Engineer: The target is a Kazal-like domain-containing protein from Clupeocephala, possibly just one domain of it: MRAALVLLCLAVLYSADAEDKSRLYRRPACGDMTVTQACPLNYSPVCGNDGTTYPNECALCVHRLETNADILIVKEGRC

The starting antibody Fv, numbered sequentially along each chain, is: VH: QVQLVQSGAEVRKPGASVTVSCKTSGYNFDAPELVWVRQAPGQGLEWMGVIYTDVGYTYFAQKFKGRVTLTRDTSTSTVFMELSSLRSDDTAIYYCARVDQIIYGGKQRLLIDFWGQGTLVTVSS VL: DIVMTQSPLSLPVTPGEAASISCRSSQSERYNYLYYKPDWYLQKPGQSPQLLIYLTSNRFTGVPHRFSGSGSGTEFTLKISRVEAEDVGVYYCMQLWFTITFGQGTKVEIK

Co-folded model of the target and the binder:
Amino acid sequence: MRAALVLLCLAVLYSADAEDKSRLYRRPACGDMTVTQACPLNYSPVCGNDGTTYPNECALCVHRLETNADILIVKEGRC
Amino acid sequence: QVQLVQSGAEVRKPGASVTVSCKTSGYNFDAPELVWVRQAPGQGLEWMGVIYTDVGYTYFAQKFKGRVTLTRDTSTSTVFMELSSLRSDDTAIYYCARVDQIIYGGKQRLLIDFWGQGTLVTVSS
Amino acid sequence: DIVMTQSPLSLPVTPGEAASISCRSSQSERYNYLYYKPDWYLQKPGQSPQLLIYLTSNRFTGVPHRFSGSGSGTEFTLKISRVEAEDVGVYYCMQLWFTITFGQGTKVEIK
Repeated sequence: MRAALVLLCLAVLYSADAEDKSRLYRRPACGDMTVTQACPLNYSPVCGNDGTTYPNECALCVHRLETNADILIVKEGRC
Repeated sequence: QVQLVQSGAEVRKPGASVTVSCKTSGYNFDAPELVWVRQAPGQGLEWMGVIYTDVGYTYFAQKFKGRVTLTRDTSTSTVFMELSSLRSDDTAIYYCARVDQIIYGGKQRLLIDFWGQGTLVTVSS
Repeated sequence: DIVMTQSPLSLPVTPGEAASISCRSSQSERYNYLYYKPDWYLQKPGQSPQLLIYLTSNRFTGVPHRFSGSGSGTEFTLKISRVEAEDVGVYYCMQLWFTITFGQGTKVEIK
């Protein structure tokens, strides 16, 4: 079931040939986070469009805030 | 059987650095996280940081940011903890411990299930 | 950070008596929708901590049935139904989801 969901998400990402790649990638749900906010320690990796594998979405959100970069999620899992 | 074997005791002077190793066996090194926890003499347990061994990503308790570095060598299934700018109040037993993930009630949960034997680091002039 | 507060900090017991240790969290387990359920560790003299109870009430492999855990919300309890000499040491409650924080420890000793 989780593998089928991941494959479906990857298929959606790869099937799109959009002129605006930001619509293909998932926007992280960062909410009202601050750079000092602690993240969960769970390992549910995501691949950022900066080429970095983050251990979870929260860690990506913290990095977005620290660098003021609009990092999107290319796919679930490692890069 | 899961084992975490740490390097031997260290003595350092204030201002120096120390590295403690944690060699793992009996499980897939890529899957779990490893954390470092220390215990000053007669004191309780204090978390220092985590390394996600699959990707090498690290995250530290605020108290230790800037002084602690965690690295891993996947070919030897070993994690290294380096603490720099040592002070006398860094005298403690340092532990590595495995964080495993389980599914409980349909949700991911974290579990520290195995600990290394501990490494005494003494900082004295 | 979530603060874990234990009581008592020292617990002398007579062998064969029951013992009870409380742990209070500064944040409810239900507030963040099961982001944490406390675990319990025993550190015997001269040893590393060892897991006793995970997720409030589940005994880890090999843990005697005289150990039990319970609680919800902000209040959690570890009970030892009949204390034995090998049970001496320092007991810690711990939360492990955002950061890792330990209670202060409860030293159980034979009187």

Analyst: All structures and binding effects here are computed estimates, untested by experiment.

Engineer: The first mutant is VL T99G, in CDR-L3, where the threonine grazes target Ala38 and Leu41. True or false: it is predicted to outperform the starting design.

Analyst: True, and it becomes the best design so far. The glycine sits lightly against target Cys39 and Leu41. Dropping the side chain may let the loop settle closer to the target's backbone.

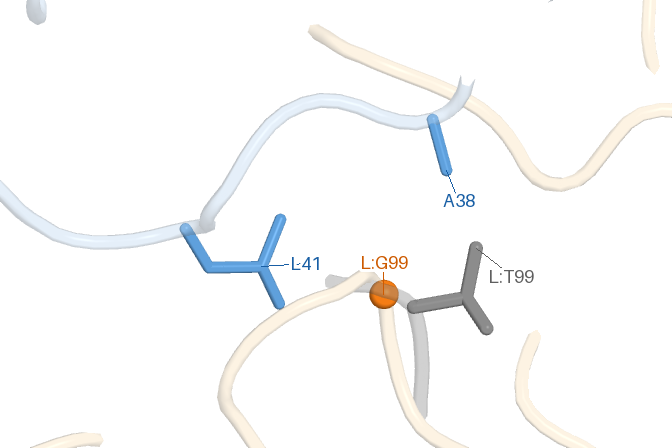
VL T99G beside target Ala38 and Leu41, with the old side chain gray, the new residue orange and target residues blue. In every panel, a dashed line is a polar contact in that particular model; the text follows the consensus of the predictions, so the two can differ.

Engineer: Assume VH Y57P, Y59F and L110I go in together. In CDR-H2, Tyr57 covers target Tyr54, Pro55 and Ala59, while Tyr59 meets target Leu41 and hydrogen-bonds to the Cys39 backbone. Leu110, in CDR-H3, rests against target Leu41 and Asn42. Is binding predicted to drop?

Analyst: Yes, steeply. VH Pro57 reaches only target Pro55, VH Phe59 loses the hydrogen bond and shifts to target Pro55 and Ala59, and VH Ile110 keeps both neighbors. Proline may cover too little surface or distort the loop, but this mutant cannot apportion blame.

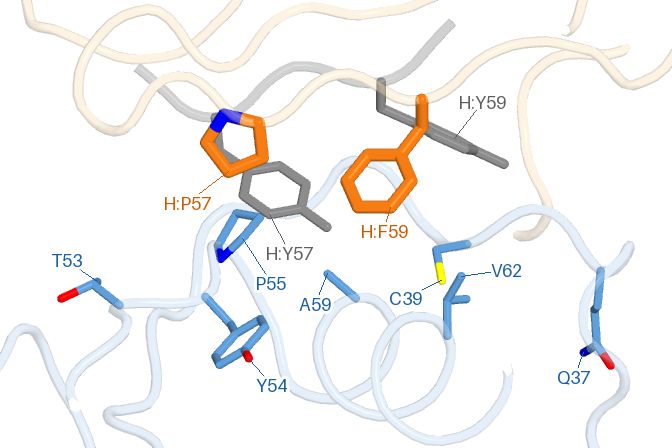
VH Y57P and Y59F near target Cys39, Tyr54, Pro55 and Ala59.

Engineer: Take VH L110V with VL F98Y, whose CDR-L3 phenylalanine lies against target Pro40. Is this mutant predicted to bind worse than the best design so far?

Analyst: No, they're comparable, so neither substitution stays. VH Val110 still meets target Leu41 and Asn42, and VL Tyr98 moves to target Ala38. One backbone hydrogen bond disappears elsewhere and another appears, so the changes may cancel.

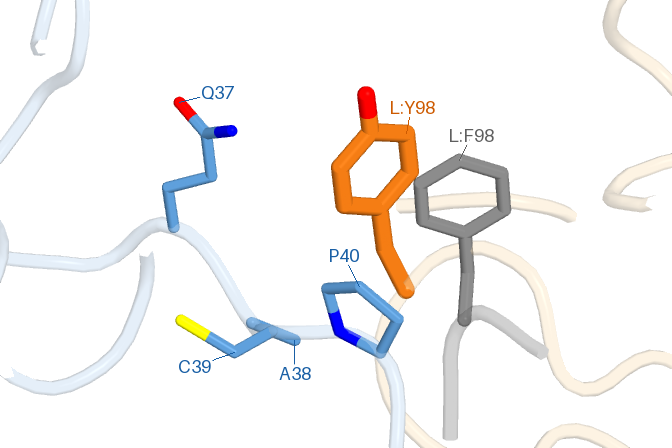
VL F98Y beside target Ala38, Cys39 and Pro40.

Engineer: VH Asp54, in CDR-H2, touches target Tyr43 and Arg78, hydrogen-bonding to the first and forming a salt bridge with the second. True or false: D54H is predicted to outperform the best design so far.

Analyst: False, it would underperform. The histidine contacts and hydrogen-bonds to target Arg78, but loses Tyr43 and the salt bridge. A mostly neutral ring is probably a poor replacement for a carboxylate facing arginine.

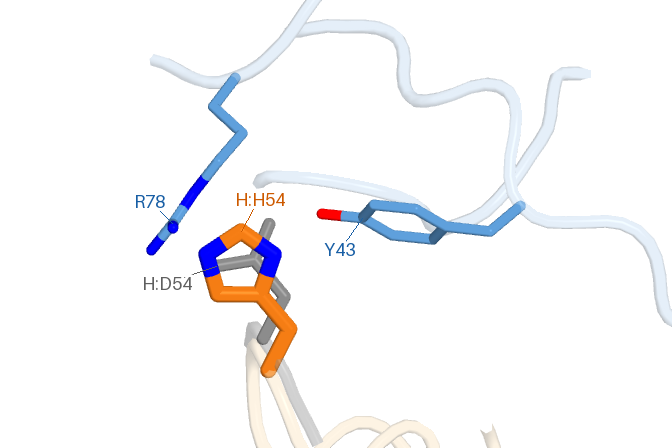
VH D54H with target Tyr43 and Arg78.

Engineer: Assume VH L110P alone replaces the leucine against target Leu41 and Asn42. Is binding predicted to drop?

Analyst: No, it's predicted to stay level, and the leucine remains. Proline reaches the same two residues while nearby contacts reshuffle, suggesting that a small nonpolar side chain is enough here.

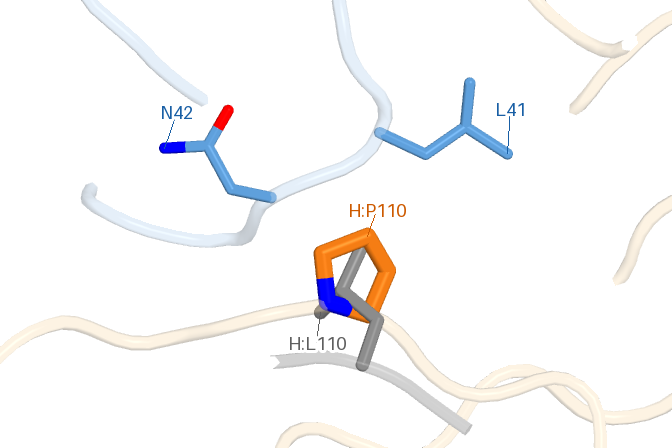
VH L110P with target Leu41 and Asn42.

Engineer: Next come VH Y52Q, VL F98R and VL G99Q. The CDR-H2 tyrosine contacts target Leu41, Tyr43 and Pro55 and hydrogen-bonds to the Leu41 backbone. The two VL residues border target Cys39, Pro40 and Leu41. Is predicted binding worse?

Analyst: Yes, far worse, and the complex cannot be modeled reliably. Putting polar side chains against a largely nonpolar patch may be costly, as may crowding the glycine's site, though the effects can't be separated.

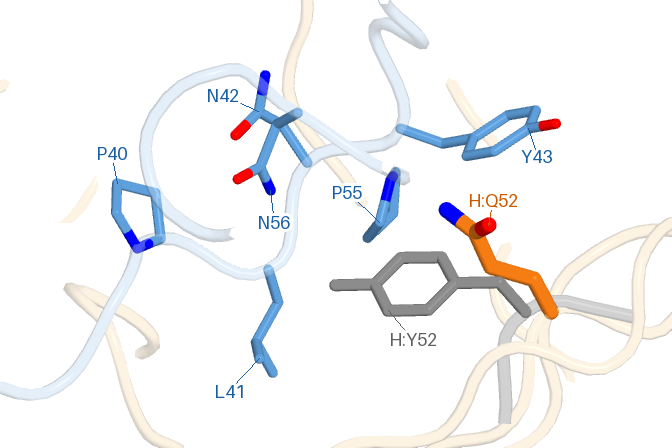
VH Y52Q, overlaid on the earlier design's pose, near target Leu41, Tyr43 and Pro55.

Engineer: VH Y59H changes the tyrosine that contacts target Leu41 and hydrogen-bonds to the Cys39 backbone. True or false: it is predicted to beat the best design so far.

Analyst: False, the two would tie, so the tyrosine stays. Histidine only brushes target Leu41 and lacks the hydrogen bond, which therefore seems dispensable.

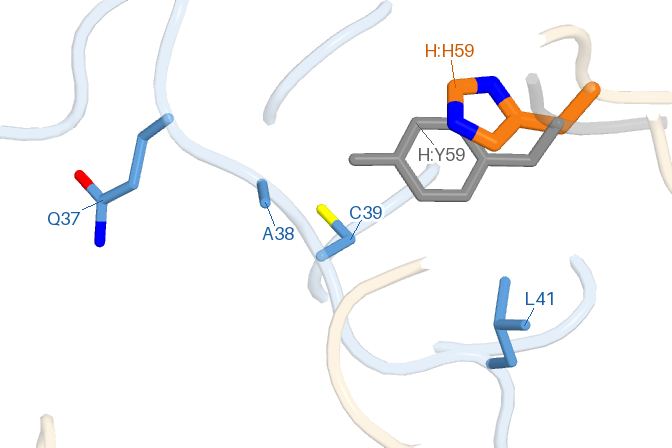
VH Y59H near target Ala38, Cys39 and Leu41.

Engineer: Assume VH L110I goes in by itself, again facing target Leu41 and Asn42. Is binding predicted to drop?

Analyst: No, it should hold level, and it isn't kept. Isoleucine preserves both contacts, as befits a similar nonpolar side chain. The earlier steep loss therefore probably involves the CDR-H2 substitutions that accompanied it.

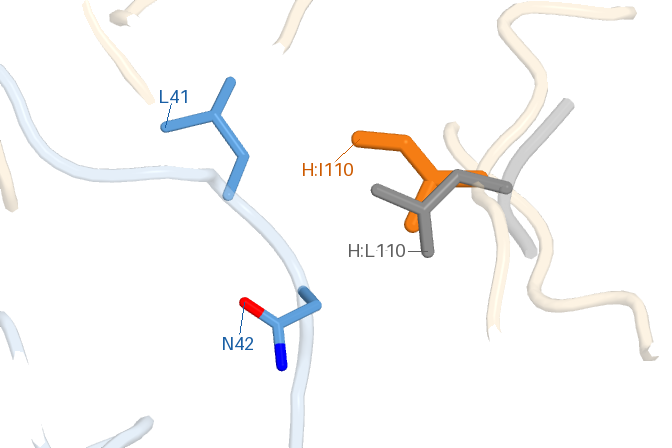
VH L110I with target Leu41 and Asn42.

Engineer: In CDR-L3, VL Leu96 skims target Leu41, VL Phe98 meets target Pro40, and VL Gly99 skims target Cys39 and Leu41. Is a mutant with L96F, F98I and G99S predicted to bind worse?

Analyst: Yes, worse. VL Phe96 presses against target Leu41 and VL Ile98 spans target Ala38, Cys39 and Pro40. However, VL Ser99 loses target Cys39, and VH Tyr59 loses its hydrogen bond there. The serine is a suspect, unproven in this company, and added contact evidently guarantees nothing.

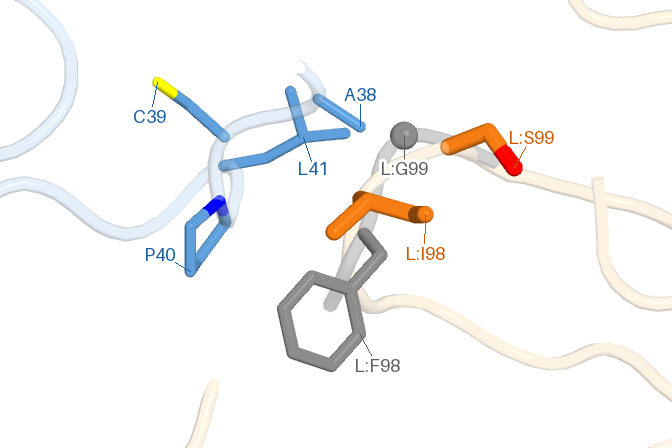
VL F98I and G99S along target Ala38, Cys39, Pro40 and Leu41.

Engineer: VL G99D changes only that glycine beside target Cys39 and Leu41. True or false: it is predicted to outperform the best design so far.

Analyst: False, it would underperform. Aspartate grazes only target Leu41, and the VH Tyr59 hydrogen bond disappears again, although neighboring VL residues gain contacts. Since threonine also trails glycine, the likely problem is room for a side chain, perhaps compounded by charge.

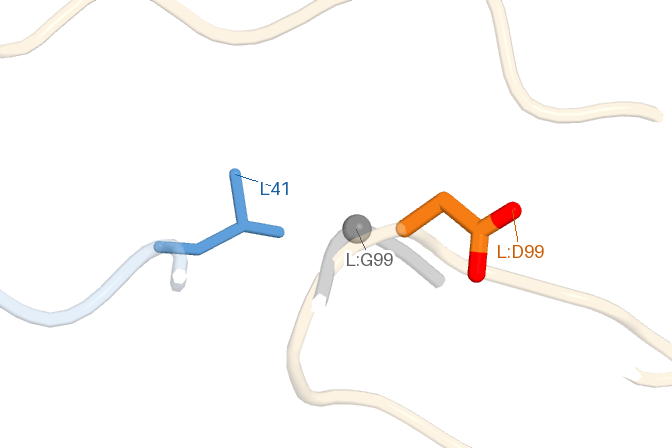
VL G99D beside target Leu41.

Engineer: Assume VH Y52F, VH V55I and VL F98L are combined. The tyrosine lies against target Leu41, Tyr43 and Pro55, with its backbone-directed hydrogen bond. The CDR-H2 valine meets target Tyr43, Thr53 and Arg78, and the phenylalanine meets target Pro40. Is binding predicted to drop?

Analyst: No, it's predicted to rise, and all three carry forward. VH Phe52 keeps its three neighbors without the hydrogen bond, VH Ile55 adds target Pro55, and VL Leu98 adds target Ala38. VH Val50 also reaches target Leu41. A snugger nonpolar fit is plausible, but no single substitution can claim the gain.

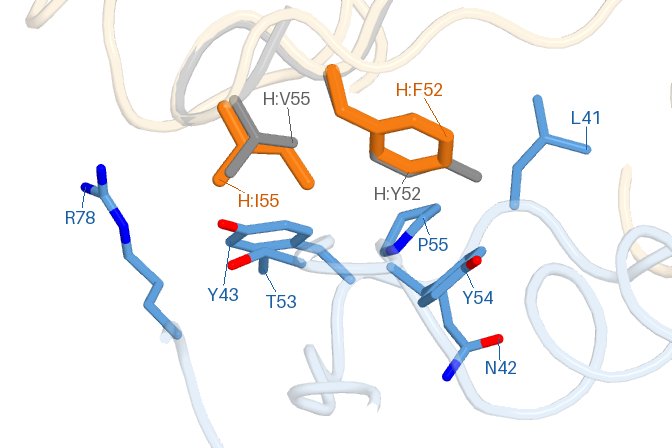
VH Y52F and V55I near target Leu41, Tyr43, Thr53, Pro55 and Arg78.

Engineer: Now consider VH F52S, VH Y57W and VL G99W. The phenylalanine covers target Leu41, Tyr43 and Pro55, and the tyrosine covers target Tyr54, Pro55 and Ala59. The glycine now makes a backbone-to-backbone hydrogen bond with target Cys39. Is predicted binding worse than for the best design so far?

Analyst: Yes, much worse, with no dependable placement on the target. Serine removes a central ring, and tryptophan probably cannot fit the glycine's space. VH Y57W can't be judged separately.

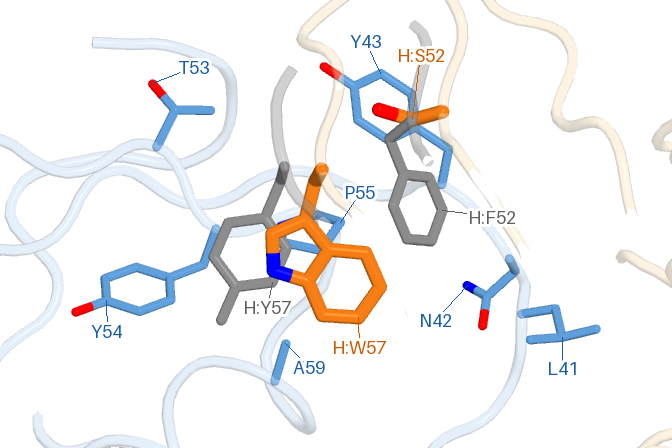
VH F52S and Y57W near target Leu41, Tyr43, Tyr54, Pro55 and Ala59.

Engineer: Neither VH Thr58 in CDR-H2 nor VL Pro38 in CDR-L1 consistently touches the target. True or false: VH T58A with VL P38L is predicted to outperform the best design so far.

Analyst: True, and both carry forward. Neither new residue makes lasting contact either. VH Tyr59 gains target Ala59 and VL Leu96 gains target Leu41, while other contacts go, including the VH Tyr59 hydrogen bond to target Cys39. The loops may shift indirectly, but the contacts don't explain the gain.

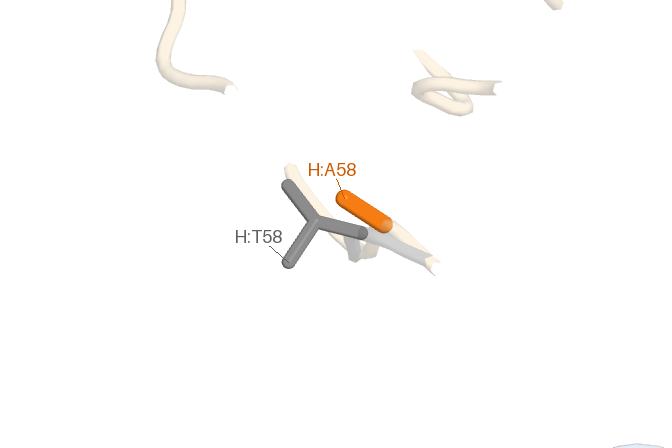
VH T58A, with no target residue close enough to draw.

Engineer: Assume VH Q108I and L110P are introduced in CDR-H3. The glutamine has no consistent target contact, and the leucine now meets only target Leu41. Is binding predicted to drop?

Analyst: No, it's predicted to stay level, so neither is adopted. VH Ile108 brushes target Asn42, Tyr43 and Ser44, VH Pro110 meets target Leu41 and Asn42, and VH Gln101 gains backbone hydrogen bonds. Lost CDR-L3 contacts with target Pro40 and Leu41 may offset that.

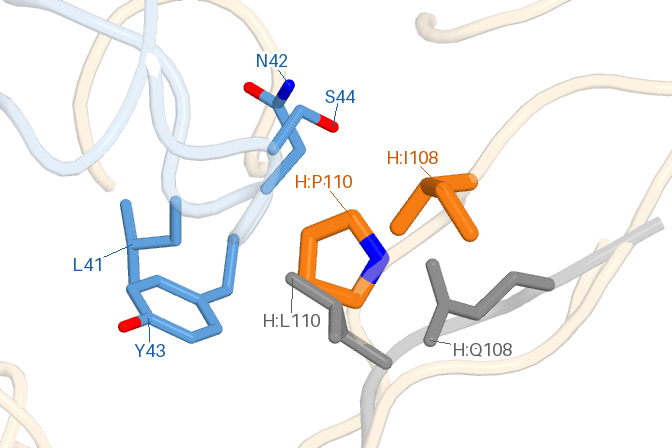
VH Q108I and L110P near target Leu41, Asn42, Tyr43 and Ser44.

Engineer: VL Trp97, in CDR-L3, only grazes target Pro40. Is W97L predicted to bind worse than the best design so far?

Analyst: No, they're comparable, and the tryptophan stays. Leucine grazes the same proline, although VL Leu96 loses target Leu41. The large ring seems to contribute little directly.

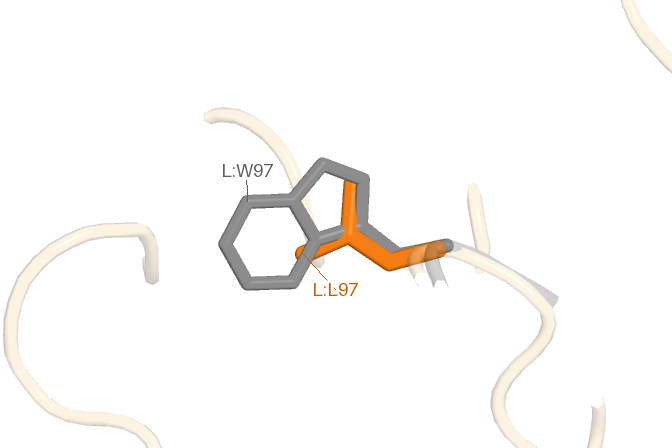
VL W97L, with no target residue close enough to draw.

Engineer: Which design is best overall?

Analyst: The one carrying VH Y52F, V55I and T58A with VL P38L, F98L and T99G. It has a confidently modeled interface and is predicted to bind far better than the start. Its sequence is: VH: QVQLVQSGAEVRKPGASVTVSCKTSGYNFDAPELVWVRQAPGQGLEWMGVIFTDIGYAYFAQKFKGRVTLTRDTSTSTVFMELSSLRSDDTAIYYCARVDQIIYGGKQRLLIDFWGQGTLVTVSS VL: DIVMTQSPLSLPVTPGEAASISCRSSQSERYNYLYYKLDWYLQKPGQSPQLLIYLTSNRFTGVPHRFSGSGSGTEFTLKISRVEAEDVGVYYCMQLWLGITFGQGTKVEIK

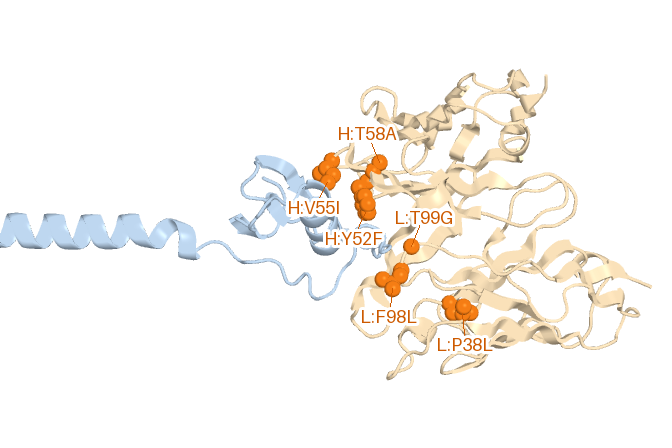
The final complex, with the target pale blue, the binder pale orange and side chains that differ from the start as orange spheres.

Engineer: What does this target want from a binder?

Analyst: The predictions favor nonpolar cover for target Pro40, Leu41, Tyr43 and Pro55. VH Phe52 spans the last three, supported by VH Ile55 and Tyr57. VH Val50 and Leu110 and VL Leu96 and Ile100 surround target Leu41, and VL Leu98 covers target Pro40. They also favor an acid at VH position 54, facing target Arg78 and Tyr43, and glycine at VL position 99, against the target Cys39 backbone.

VH position 110 accepts several nonpolar side chains, while VH position 59 tolerates histidine and VL position 97 leucine. The predictions argue against removing the acid or giving VL position 99 a side chain. Polar residues at VH position 52 or VL position 98, and proline at VH position 57, also look risky, though that evidence comes only from combined substitutions.